User: The target is a VapC family toxin of a type II toxin-antitoxin system, from Dyadobacter, and the binder is a nanobody. How does the starting design sit on it?
Target sequence: MGKRYLLDTNTIIDFCAFLLPPESHKQIAQIIDNEPVISVVNKIELLSFSSVPVEIIWLVENAIVINLDEQIVNRTILIRKTYKIKLPDAIIAATVLEYDLTLLYRNLSDFERIIHLEVHNPHIFKEFI
Starting nanobody: QVQLQESGGGLVQPGGSLRLSCAASGSLSDNARLGWYRQAPGKQREQVATIITARAIIYADSVKGRFTISRDNAKNTVYLQMNSLKPEDTAVYYCNAIWAVGPGSNDESWGQGTQVTVSS

Predicted starting complex, target first:
């Protein structure tokens, strides 16, 4: 019944570094306790560093990782035909739309033009869950 | 400013047990990351056990099944129960807490450390 959230790469990094406002941190901790969701793109980005904090490894291992499937691929193609957007961001947007999620992402302007895409900035103190 | 003080270290034989305590001088946020870290001579400090969220606890592979971290909010204290101790567990053990205080801002506290020596 409540909304489900996709946690972007930088949202996870900032959570683990305690750089989010306390109320946002509390809400994301609740999301993490209740089936956190990420894209395969987020998994790749998080685990590509040469030294990955144990908290980030744990999060990726305990998250629902949404892989590319035909539905997400087709929507990514449509998004890139419609909007000027880099491929990784298009995949994330397609994933969010296909699964009726809300994206937790800092720079809203990167996605604000995509119709029906719900994006919430976790760096702004606000009750979002 | 929250100060952390470890206690409970000492000399123990292999296979023995110790319980470390970490007392905080003030209230810790319910959403703080609380953890135990250790540093052996000539090595980098490594994570041992960390409480990340209400339900998420991480143990280093080398201590899984032998060590248990817990928190007593009424006593403002974090514990590390160490069982089946091995010589490789010999290190200075540090308590750590980190919590968010605002946008782009956190506070962190480390204890002074307590020595654990596992030797026959």
């Amino acid at each position: 019944m409540g909304k489900r959230y996709l946690l972007d790469t930088n949202t996870i990094i900032d959570f683990c570094a305690f750089l989010l406002p306390p109320e946002s941190h509390k809400q994301i901790a609740q999301i993490i306790d209740n089936e956190p969701v990420i894209s395969v793109v987020n998994k790749i980005e998080l685990l590509s560093f040469s030294s990955v904090p144990v908290e980030i490894i744990w999060l990726v291992e305990n998250a629902i990782v949404i892989n590319l499937d035909e539905q997400i691929v087709n929507r990514t193609i449509l998004i890139r035909k419609t909007y000027k957007i880099k491929l990784p961001d298009a995949i994330i947007a397609a994933t969010v739309l296909e699964y009726d999620l809300t994206l937790l992402y800092r720079n809203l302007s990167d996605f604000e033009r995509i119709i029906h895409l719900e994006v919430h900035n976790p760096h702004i103190f606000k009750e979002f869950i | 400013q929250v100060q952390l003080q470890e206690s409970g270290g000492g000399l123990v034989q292999p296979g023995g047990s110790l319980r470390l305590s970490c007392a905080a001088s003030g209230s810790l946020s319910d959403n703080a990351r609380l953890g135990w870290y250790r540093q052996a001579p000539g090595k980098q400090r490594e994570q041992v056990a960390t409480i990340i969220t209400a339900r998420a606890i991480i143990y280093a592979d080398s201590v899984k099944g032998r060590f248990t971290i817990s928190r007593d909010n009424a006593k403002n204290t974090v514990y590390l129960q160490m069982n089946s101790l091995k010589p490789e567990d010999t290190a200075v053990y540090y308590c750590n807490a980190i919590w968010a205080v605002g946008p782009g801002s956190n506070d962190e506290s480390w204890g002074q450390g307590t020595q654990v020596t596992v030797s026959s």

Advisor: Structures and binding changes here are all computed by a model; none has been observed in an experiment. Residues are numbered sequentially along each chain.

In the predicted complex, the nanobody covers a patch built from target helices and the loop at Phe18 to Pro21. The patch is largely greasy, with two acids, Asp33 and Glu55. From CDR1, binder Asn31 lies against target Lys26, while Arg33 forms a salt bridge with Glu55 and touches Phe18. In CDR2, Ile52 meets Glu55, Thr53 packs on Ala29 and hydrogen-bonds to Asp33, Arg55 rests on Asp33, Ala56 meets Trp58, and Ile58 covers Glu55 and Trp58. In CDR3, Ile98 and Ala100 meet Phe18, Ala100 also reaches Pro22, Pro103 sits on Pro21, Gly104 pairs backbone to backbone with Leu19, and Asn106 touches Phe18 and bonds to the backbone of Ala17. This design is the first baseline.

User: Take a mutant with isoleucine 52 to valine in CDR2 and glycine 104 to arginine in CDR3. What happens?

Advisor: It is predicted to bind far more weakly, so the baseline stays. The model no longer settles on a placement it trusts, so there are no new contacts to read. Ile52 had packed on target Glu55, and Gly104 had shared its backbone bond with Leu19. Valine is a small change; arginine puts a long, charged chain where there was none, which may be the harder one to fit. The pair was not separated, though.

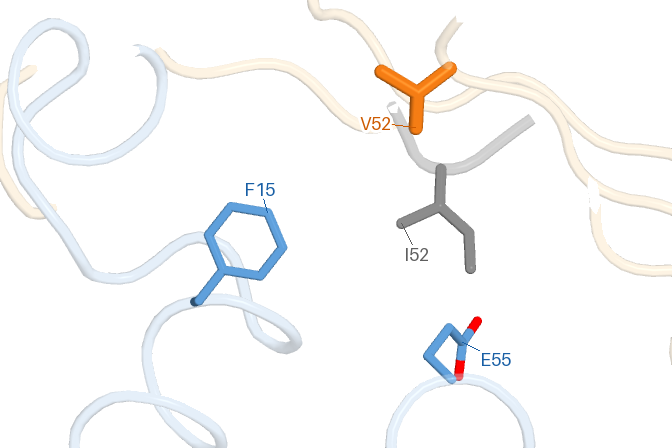
Binder isoleucine 52 to valine, old side chain gray and new one orange, near target Phe15 and Glu55 in blue. In every panel, a dashed line is a polar contact in that particular model; a bond that most other predictions lack is treated as absent in the text.

User: What about threonine 53 to leucine with isoleucine 58 to asparagine, both in CDR2?

Advisor: This mutant is predicted to destabilize the complex strongly, and the baseline is unchanged. Again no reliable placement emerges. Thr53 had both touched Ala29 and hydrogen-bonded to Asp33; leucine can fill space but its side chain cannot hydrogen-bond. Ile58 had covered Glu55 and Trp58, and asparagine is a polar stand-in for a greasy residue. Either loss could contribute.

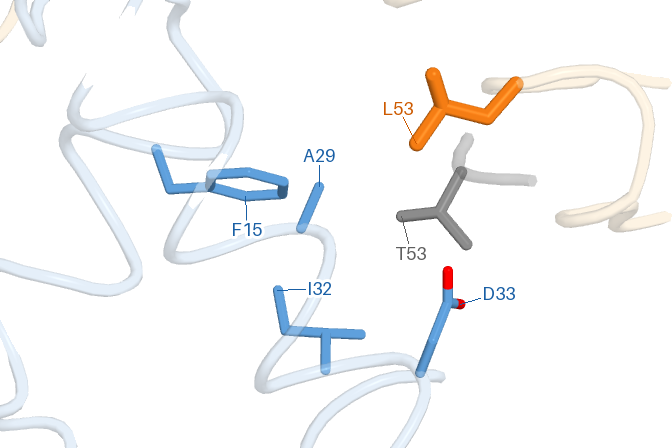
Binder threonine 53 to leucine, near target Phe15, Ala29, Ile32 and Asp33.

User: Now two CDR3 mutations that stay greasy: isoleucine 98 to leucine and valine 101 to leucine.

Advisor: Predicted binding is far weaker, and the baseline holds. Yet Leu98 still packs on target Phe18, and residue 101 only grazes Pro22, as before. Elsewhere, Arg33 loses its packing on Glu55 and framework Gln47 lets go of Val54, while the backbone of Ala54 gains a hydrogen bond to Asp33. These modest shifts do not explain so large a drop.

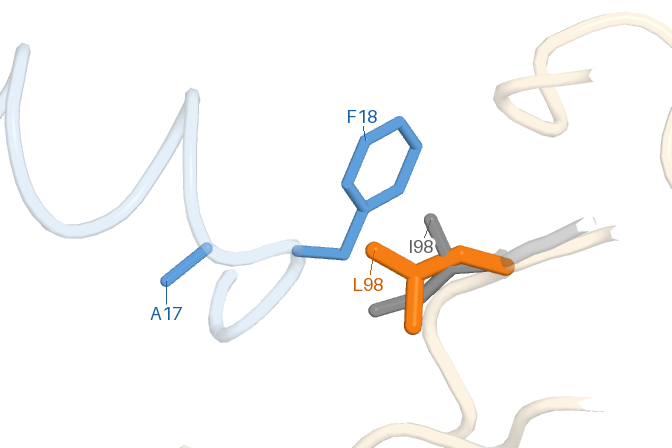
Binder isoleucine 98 to leucine, near target Ala17 and Phe18.

User: Consider asparagine 31 to leucine in CDR1 together with threonine 53 to isoleucine in CDR2.

Advisor: The complex is predicted to be much less stable, so the baseline remains. The model finds no dependable pose. Asn31 had been lying on target Lys26, and Thr53 had been bonding to Asp33. Both mutations swap a polar side chain for a greasy one beside a charged target residue, a plausible reason for the loss, though the two cannot be told apart.

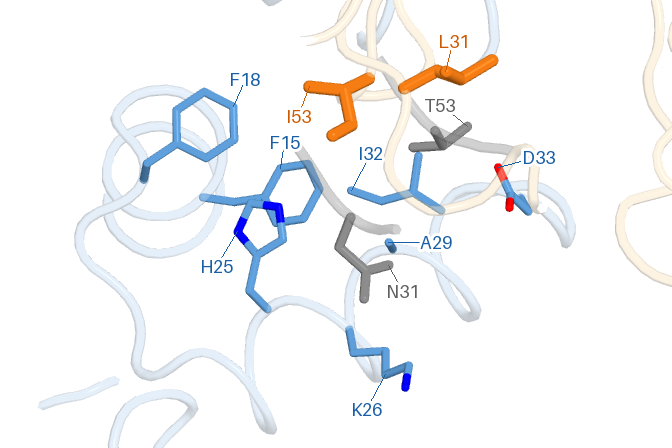
Binder threonine 53 to isoleucine and asparagine 31 to leucine, near target Phe15, Phe18, His25, Lys26, Ala29, Ile32 and Asp33.

User: Valine is close to threonine in size. How does threonine 53 to valine do, alongside isoleucine 98 to aspartate?

Advisor: Much weaker binding is predicted, and the baseline is kept. No trustworthy placement survives. Valine roughly keeps threonine's shape but gives up the hydroxyl, and with it the side chain's means of bonding to Asp33. At 98, aspartate puts a negative charge where isoleucine had packed on the aromatic ring of Phe18. Both changes look unfavorable, and their shares are unknown.

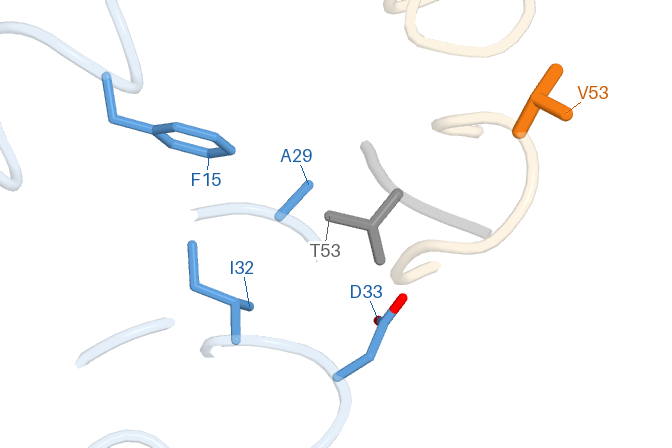
Binder threonine 53 to valine, near target Phe15, Ala29, Ile32 and Asp33.

User: Suppose asparagine 31 becomes threonine and isoleucine 98 becomes leucine.

Advisor: This mutant is predicted to bind more tightly and becomes the new baseline. Thr31 still sits on target Lys26, and Leu98 still packs on Phe18. Arg33 loses its packing on Glu55, so the listed contacts do not show where the gain comes from. What they do suggest is that a small polar residue suits 31 and a greasy one suits 98.

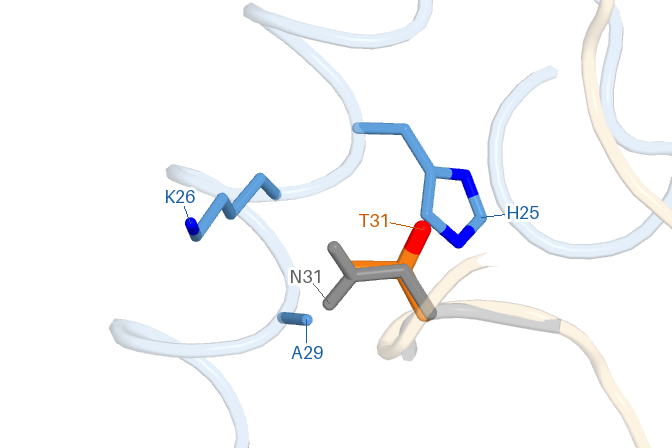
Binder asparagine 31 to threonine, near target His25, Lys26 and Ala29.

User: From that baseline, three mutations: threonine 31 back to asparagine, alanine 56 to methionine in CDR2, and glycine 102 to glutamate in CDR3.

Advisor: Tighter binding is predicted, and all three mutations carry forward into the baseline. Asn31 keeps the contact with target Lys26. Where Ala56 met only Trp58, Met56 reaches Glu55, Trp58 and Leu59; a longer greasy side chain plausibly covers more of this surface. Glu102 still only brushes the Leu19 to Pro22 stretch. Nearby, Ile52 and Thr53 now pack on Phe15, and Ile58 gains Val54. The three mutations share the credit.

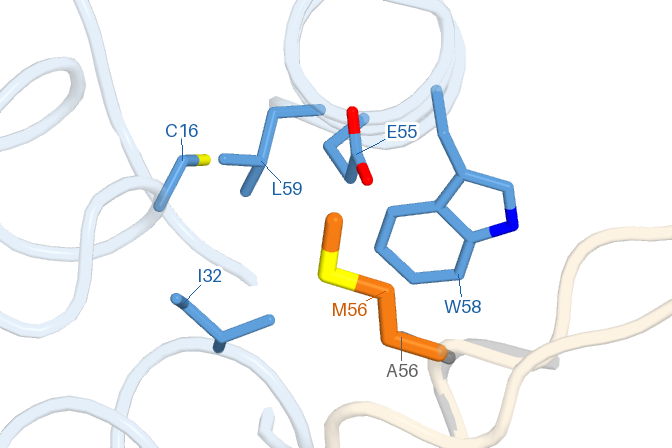
Binder alanine 56 to methionine, near target Cys16, Ile32, Glu55, Trp58 and Leu59.

User: What follows from arginine 55 to alanine, isoleucine 58 to threonine and glycine 104 to glutamate?

Advisor: The complex is predicted to be strongly destabilized, so the baseline does not move. The pose shifts. Ala55 keeps its backbone hydrogen bond to target Asp33, but Thr58 holds only Val54, having lost Glu55 and Trp58. Glu104 forms a salt bridge with the target's Arg106 and packs on His123, while Arg33 loses its salt bridge with Glu55, and Ala100 and Pro103 lose their proline contacts. The new charge pair apparently does not repay those losses.

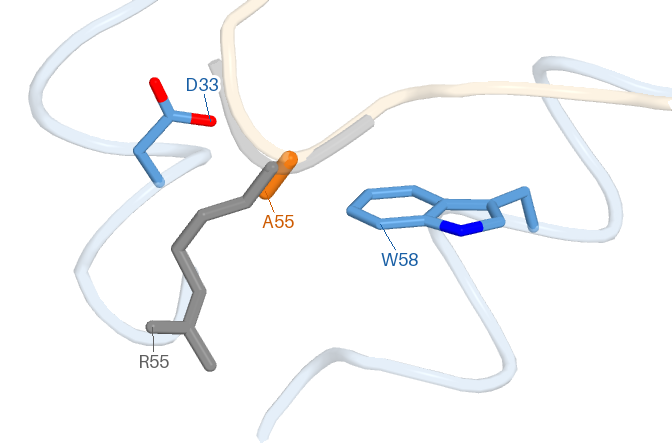
Binder arginine 55 to alanine, near target Asp33 and Trp58.

User: Try isoleucine 52 to valine again, this time with proline 103 to aspartate in CDR3.

Advisor: This one is predicted to bind more tightly, and it becomes the baseline. On paper it gives up contacts: Val52 only grazes Phe15 and Glu55, where Ile52 had packed on both and on Phe18; Asp103 has no steady partner, where Pro103 had sat on Pro21; and Gly104 loses its backbone bond with Leu19. In return, Glu102 now packs on Pro22. That exchange does not account for the gain, but it does show that valine at 52 can be tolerated.

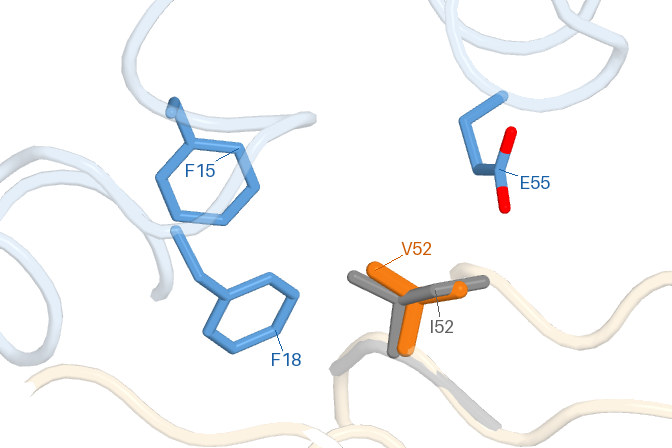
Binder isoleucine 52 to valine, near target Phe15, Phe18 and Glu55.

User: How about arginine 55 to proline with serine 105 to glycine in CDR3?

Advisor: Predicted binding drops sharply, and the baseline stands. Arg55 had packed on target Asp33 and Trp58 and made a backbone hydrogen bond to Asp33. Pro55 keeps only the packing on Asp33, and the pose shifts, with Ala54 losing its own backbone bond to Asp33 and Thr53 its contact with Phe15. Proline lacks the backbone N–H of other residues, which may be part of the trouble. Residue 105 grazes Phe18 and Leu19 either way.

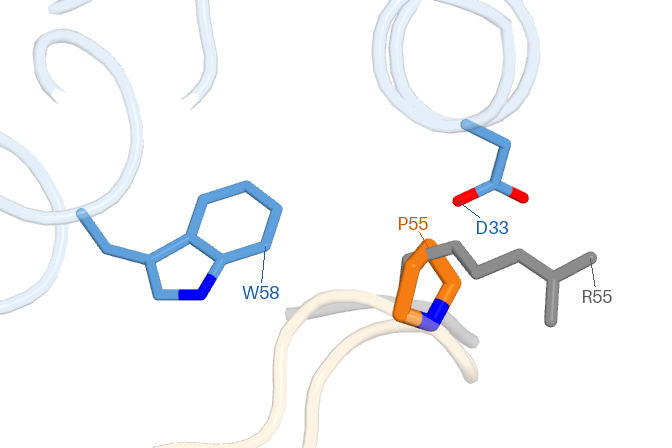
Binder arginine 55 to proline, near target Asp33 and Trp58.

User: Then threonine 53 to tyrosine and arginine 55 to asparagine?

Advisor: Far weaker binding is predicted, leaving the baseline in place. The nanobody lands in a different pose. Tyr53 now bonds to the backbone of Cys16 and Ala17 and packs on Ala17 and Pro53 of the target; Asn55 bonds to Ser50 and to the backbone of Ser51. Neither keeps its contact with Asp33. Tyrosine is far bulkier than threonine, so it may not fit the old arrangement.

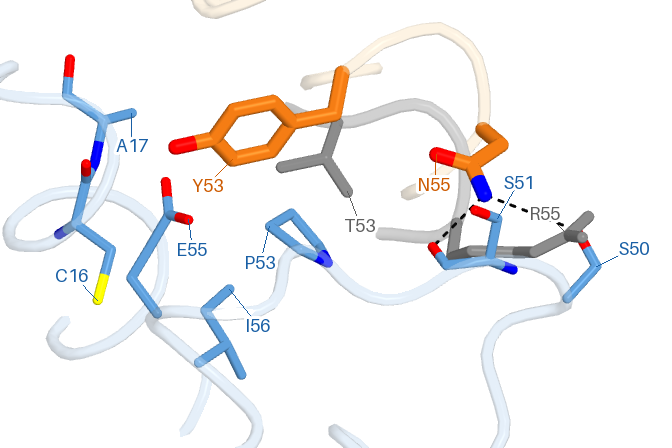
Binder threonine 53 to tyrosine and arginine 55 to asparagine, near target Cys16, Ala17, Ser50, Ser51, Pro53, Glu55 and Ile56.

User: Next, isoleucine 58 to lysine and asparagine 106 to tyrosine.

Advisor: The mutant is predicted to destabilize the complex badly, and the baseline persists. No firm pose is found. Ile58 had packed on target Val54, Glu55 and Trp58, and Asn106 had bonded to the backbone of Ala17 while touching Phe18. Lysine might have been drawn to Glu55, but its charge sits poorly with the greasy neighbors; tyrosine is also much larger than asparagine. Which matters more is not resolved.

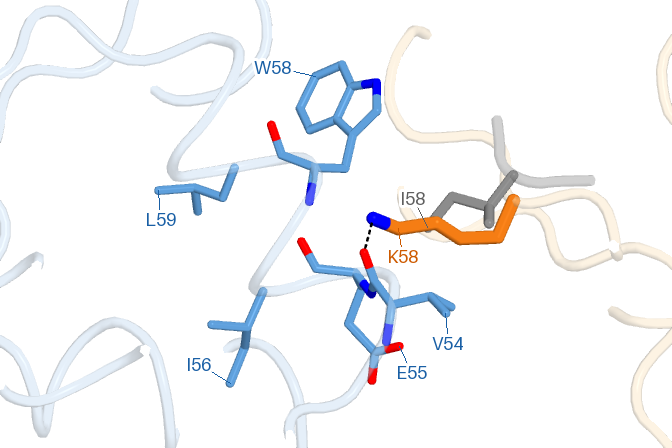
Binder isoleucine 58 to lysine, near target Val54, Glu55, Ile56, Trp58 and Leu59.

User: And arginine 33 to tyrosine, isoleucine 57 to arginine and isoleucine 58 to asparagine?

Advisor: Binding is predicted to be far weaker, so the baseline is retained. The model cannot place this mutant with confidence. Arg33 had held a salt bridge with target Glu55 while packing on Phe18; tyrosine could still meet the ring but carries no positive charge to pair with the acid. Residue 57 had only grazed Trp58, and asparagine at 58 again replaces a greasy contact with a polar one. The three effects are mixed together.

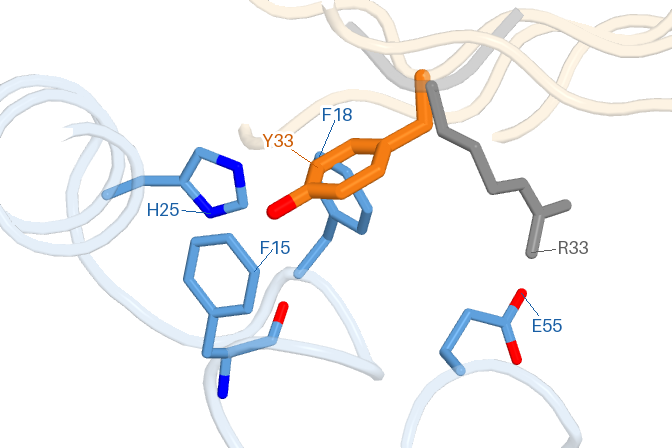
Binder arginine 33 to tyrosine, near target Phe15, Phe18, His25 and Glu55.

User: What if arginine 55 becomes serine, isoleucine 58 becomes threonine and glycine 104 becomes leucine?

Advisor: A large loss of binding is predicted, and the baseline is unaltered. No credible placement comes out. Arg55 had packed on target Asp33 and Trp58, Ile58 on Val54, Glu55 and Trp58, and Gly104 had skimmed Leu19 and Leu20. Serine and threonine are smaller and less able to cover Trp58, a likely weakness, though leucine at 104 may also contribute.

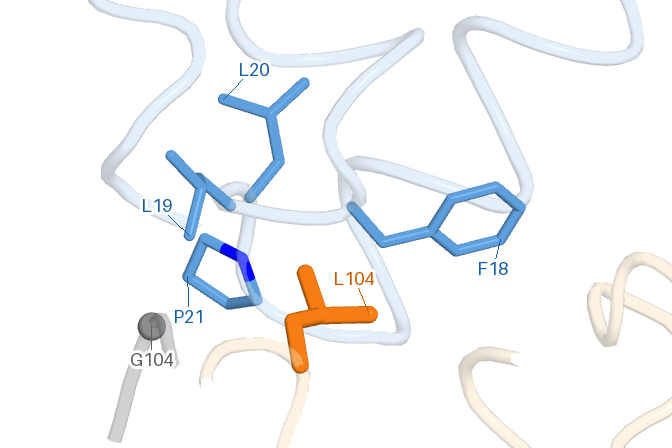
Binder glycine 104 to leucine, near target Phe18, Leu19, Leu20 and Pro21.

User: Last, alanine 54 to valine, arginine 55 to lysine and glycine 104 to phenylalanine.

Advisor: Predicted binding is about the same, so the baseline is kept. Val54 retains the backbone hydrogen bond to target Asp33. Lys55 stays on Asp33 and adds a bond to its backbone, but no longer packs on Trp58. Phe104 pairs backbone to backbone with Leu19 and packs on Leu19, Arg106 and His123; Asp103 gains Pro21 and a hydrogen bond to His123, while Glu102 lets go of Pro22. Gains and losses seem to balance, and lysine keeps arginine's positive charge beside the acid.

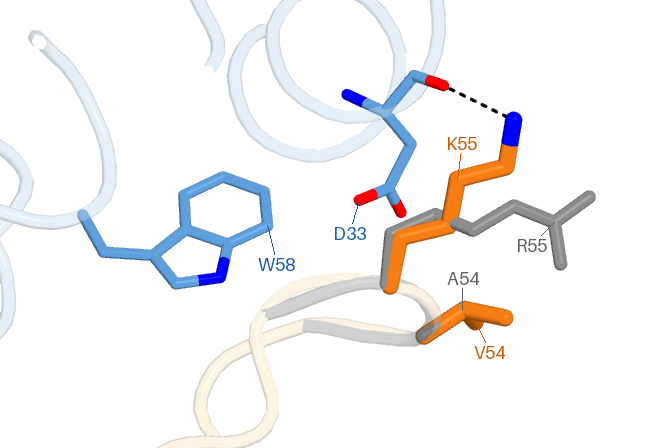
Binder arginine 55 to lysine and alanine 54 to valine, near target Asp33 and Trp58.

User: Which design ends up best, and what does this target want from a binder?

Advisor: The best is the mutant that brought in valine 52 and aspartate 103, on top of methionine 56, leucine 98 and glutamate 102. It is predicted to bind far more tightly than the starting design.
Final nanobody: QVQLQESGGGLVQPGGSLRLSCAASGSLSDNARLGWYRQAPGKQREQVATIVTARMIIYADSVKGRFTISRDNAKNTVYLQMNSLKPEDTAVYYCNALWAVEDGSNDESWGQGTQVTVSS

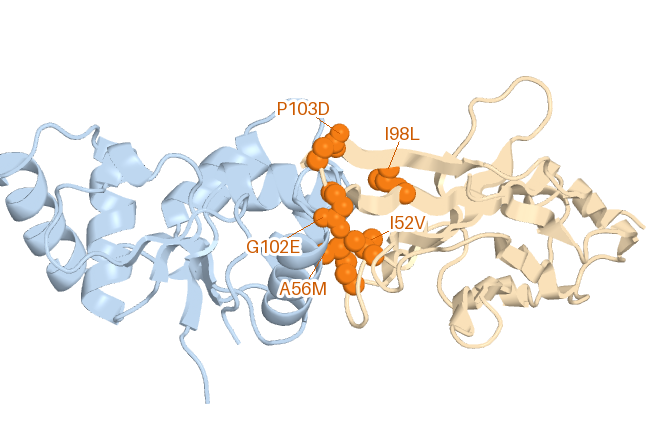
The whole final complex, target pale blue and binder pale orange, with the side chains that differ from the start as orange spheres.

The predictions favor matching the two acids first. Arg33 pairs with target Glu55, and its one replacement, tyrosine, came in a losing mutant. Thr53 is small and can bond to Asp33; valine, isoleucine, leucine and tyrosine there all appeared in losing mutants, though never alone. Position 55 favors a long, positive side chain: lysine held level with arginine, while alanine, proline, asparagine and serine all sat in losing combinations.

Next comes greasy cover. Ile58 spans Val54, Glu55 and Trp58, and asparagine, threonine and lysine there all accompanied large losses. Met56 reaches further over the same helix than alanine did. Leucine at 98 suits Phe18, although it also appeared in one losing pair; aspartate there is best avoided. Position 52 accepts valine.

Small polar residues suit 31, where asparagine and threonine both rest on Lys26. Asn106 is worth keeping for its bond to the backbone of Ala17. At 104, glycine is the safe choice: arginine, glutamate and leucine came with losses, while phenylalanine was tolerated in one mutant. Because nearly every mutant combined mutations, these are leanings of the model, to be tested one position at a time.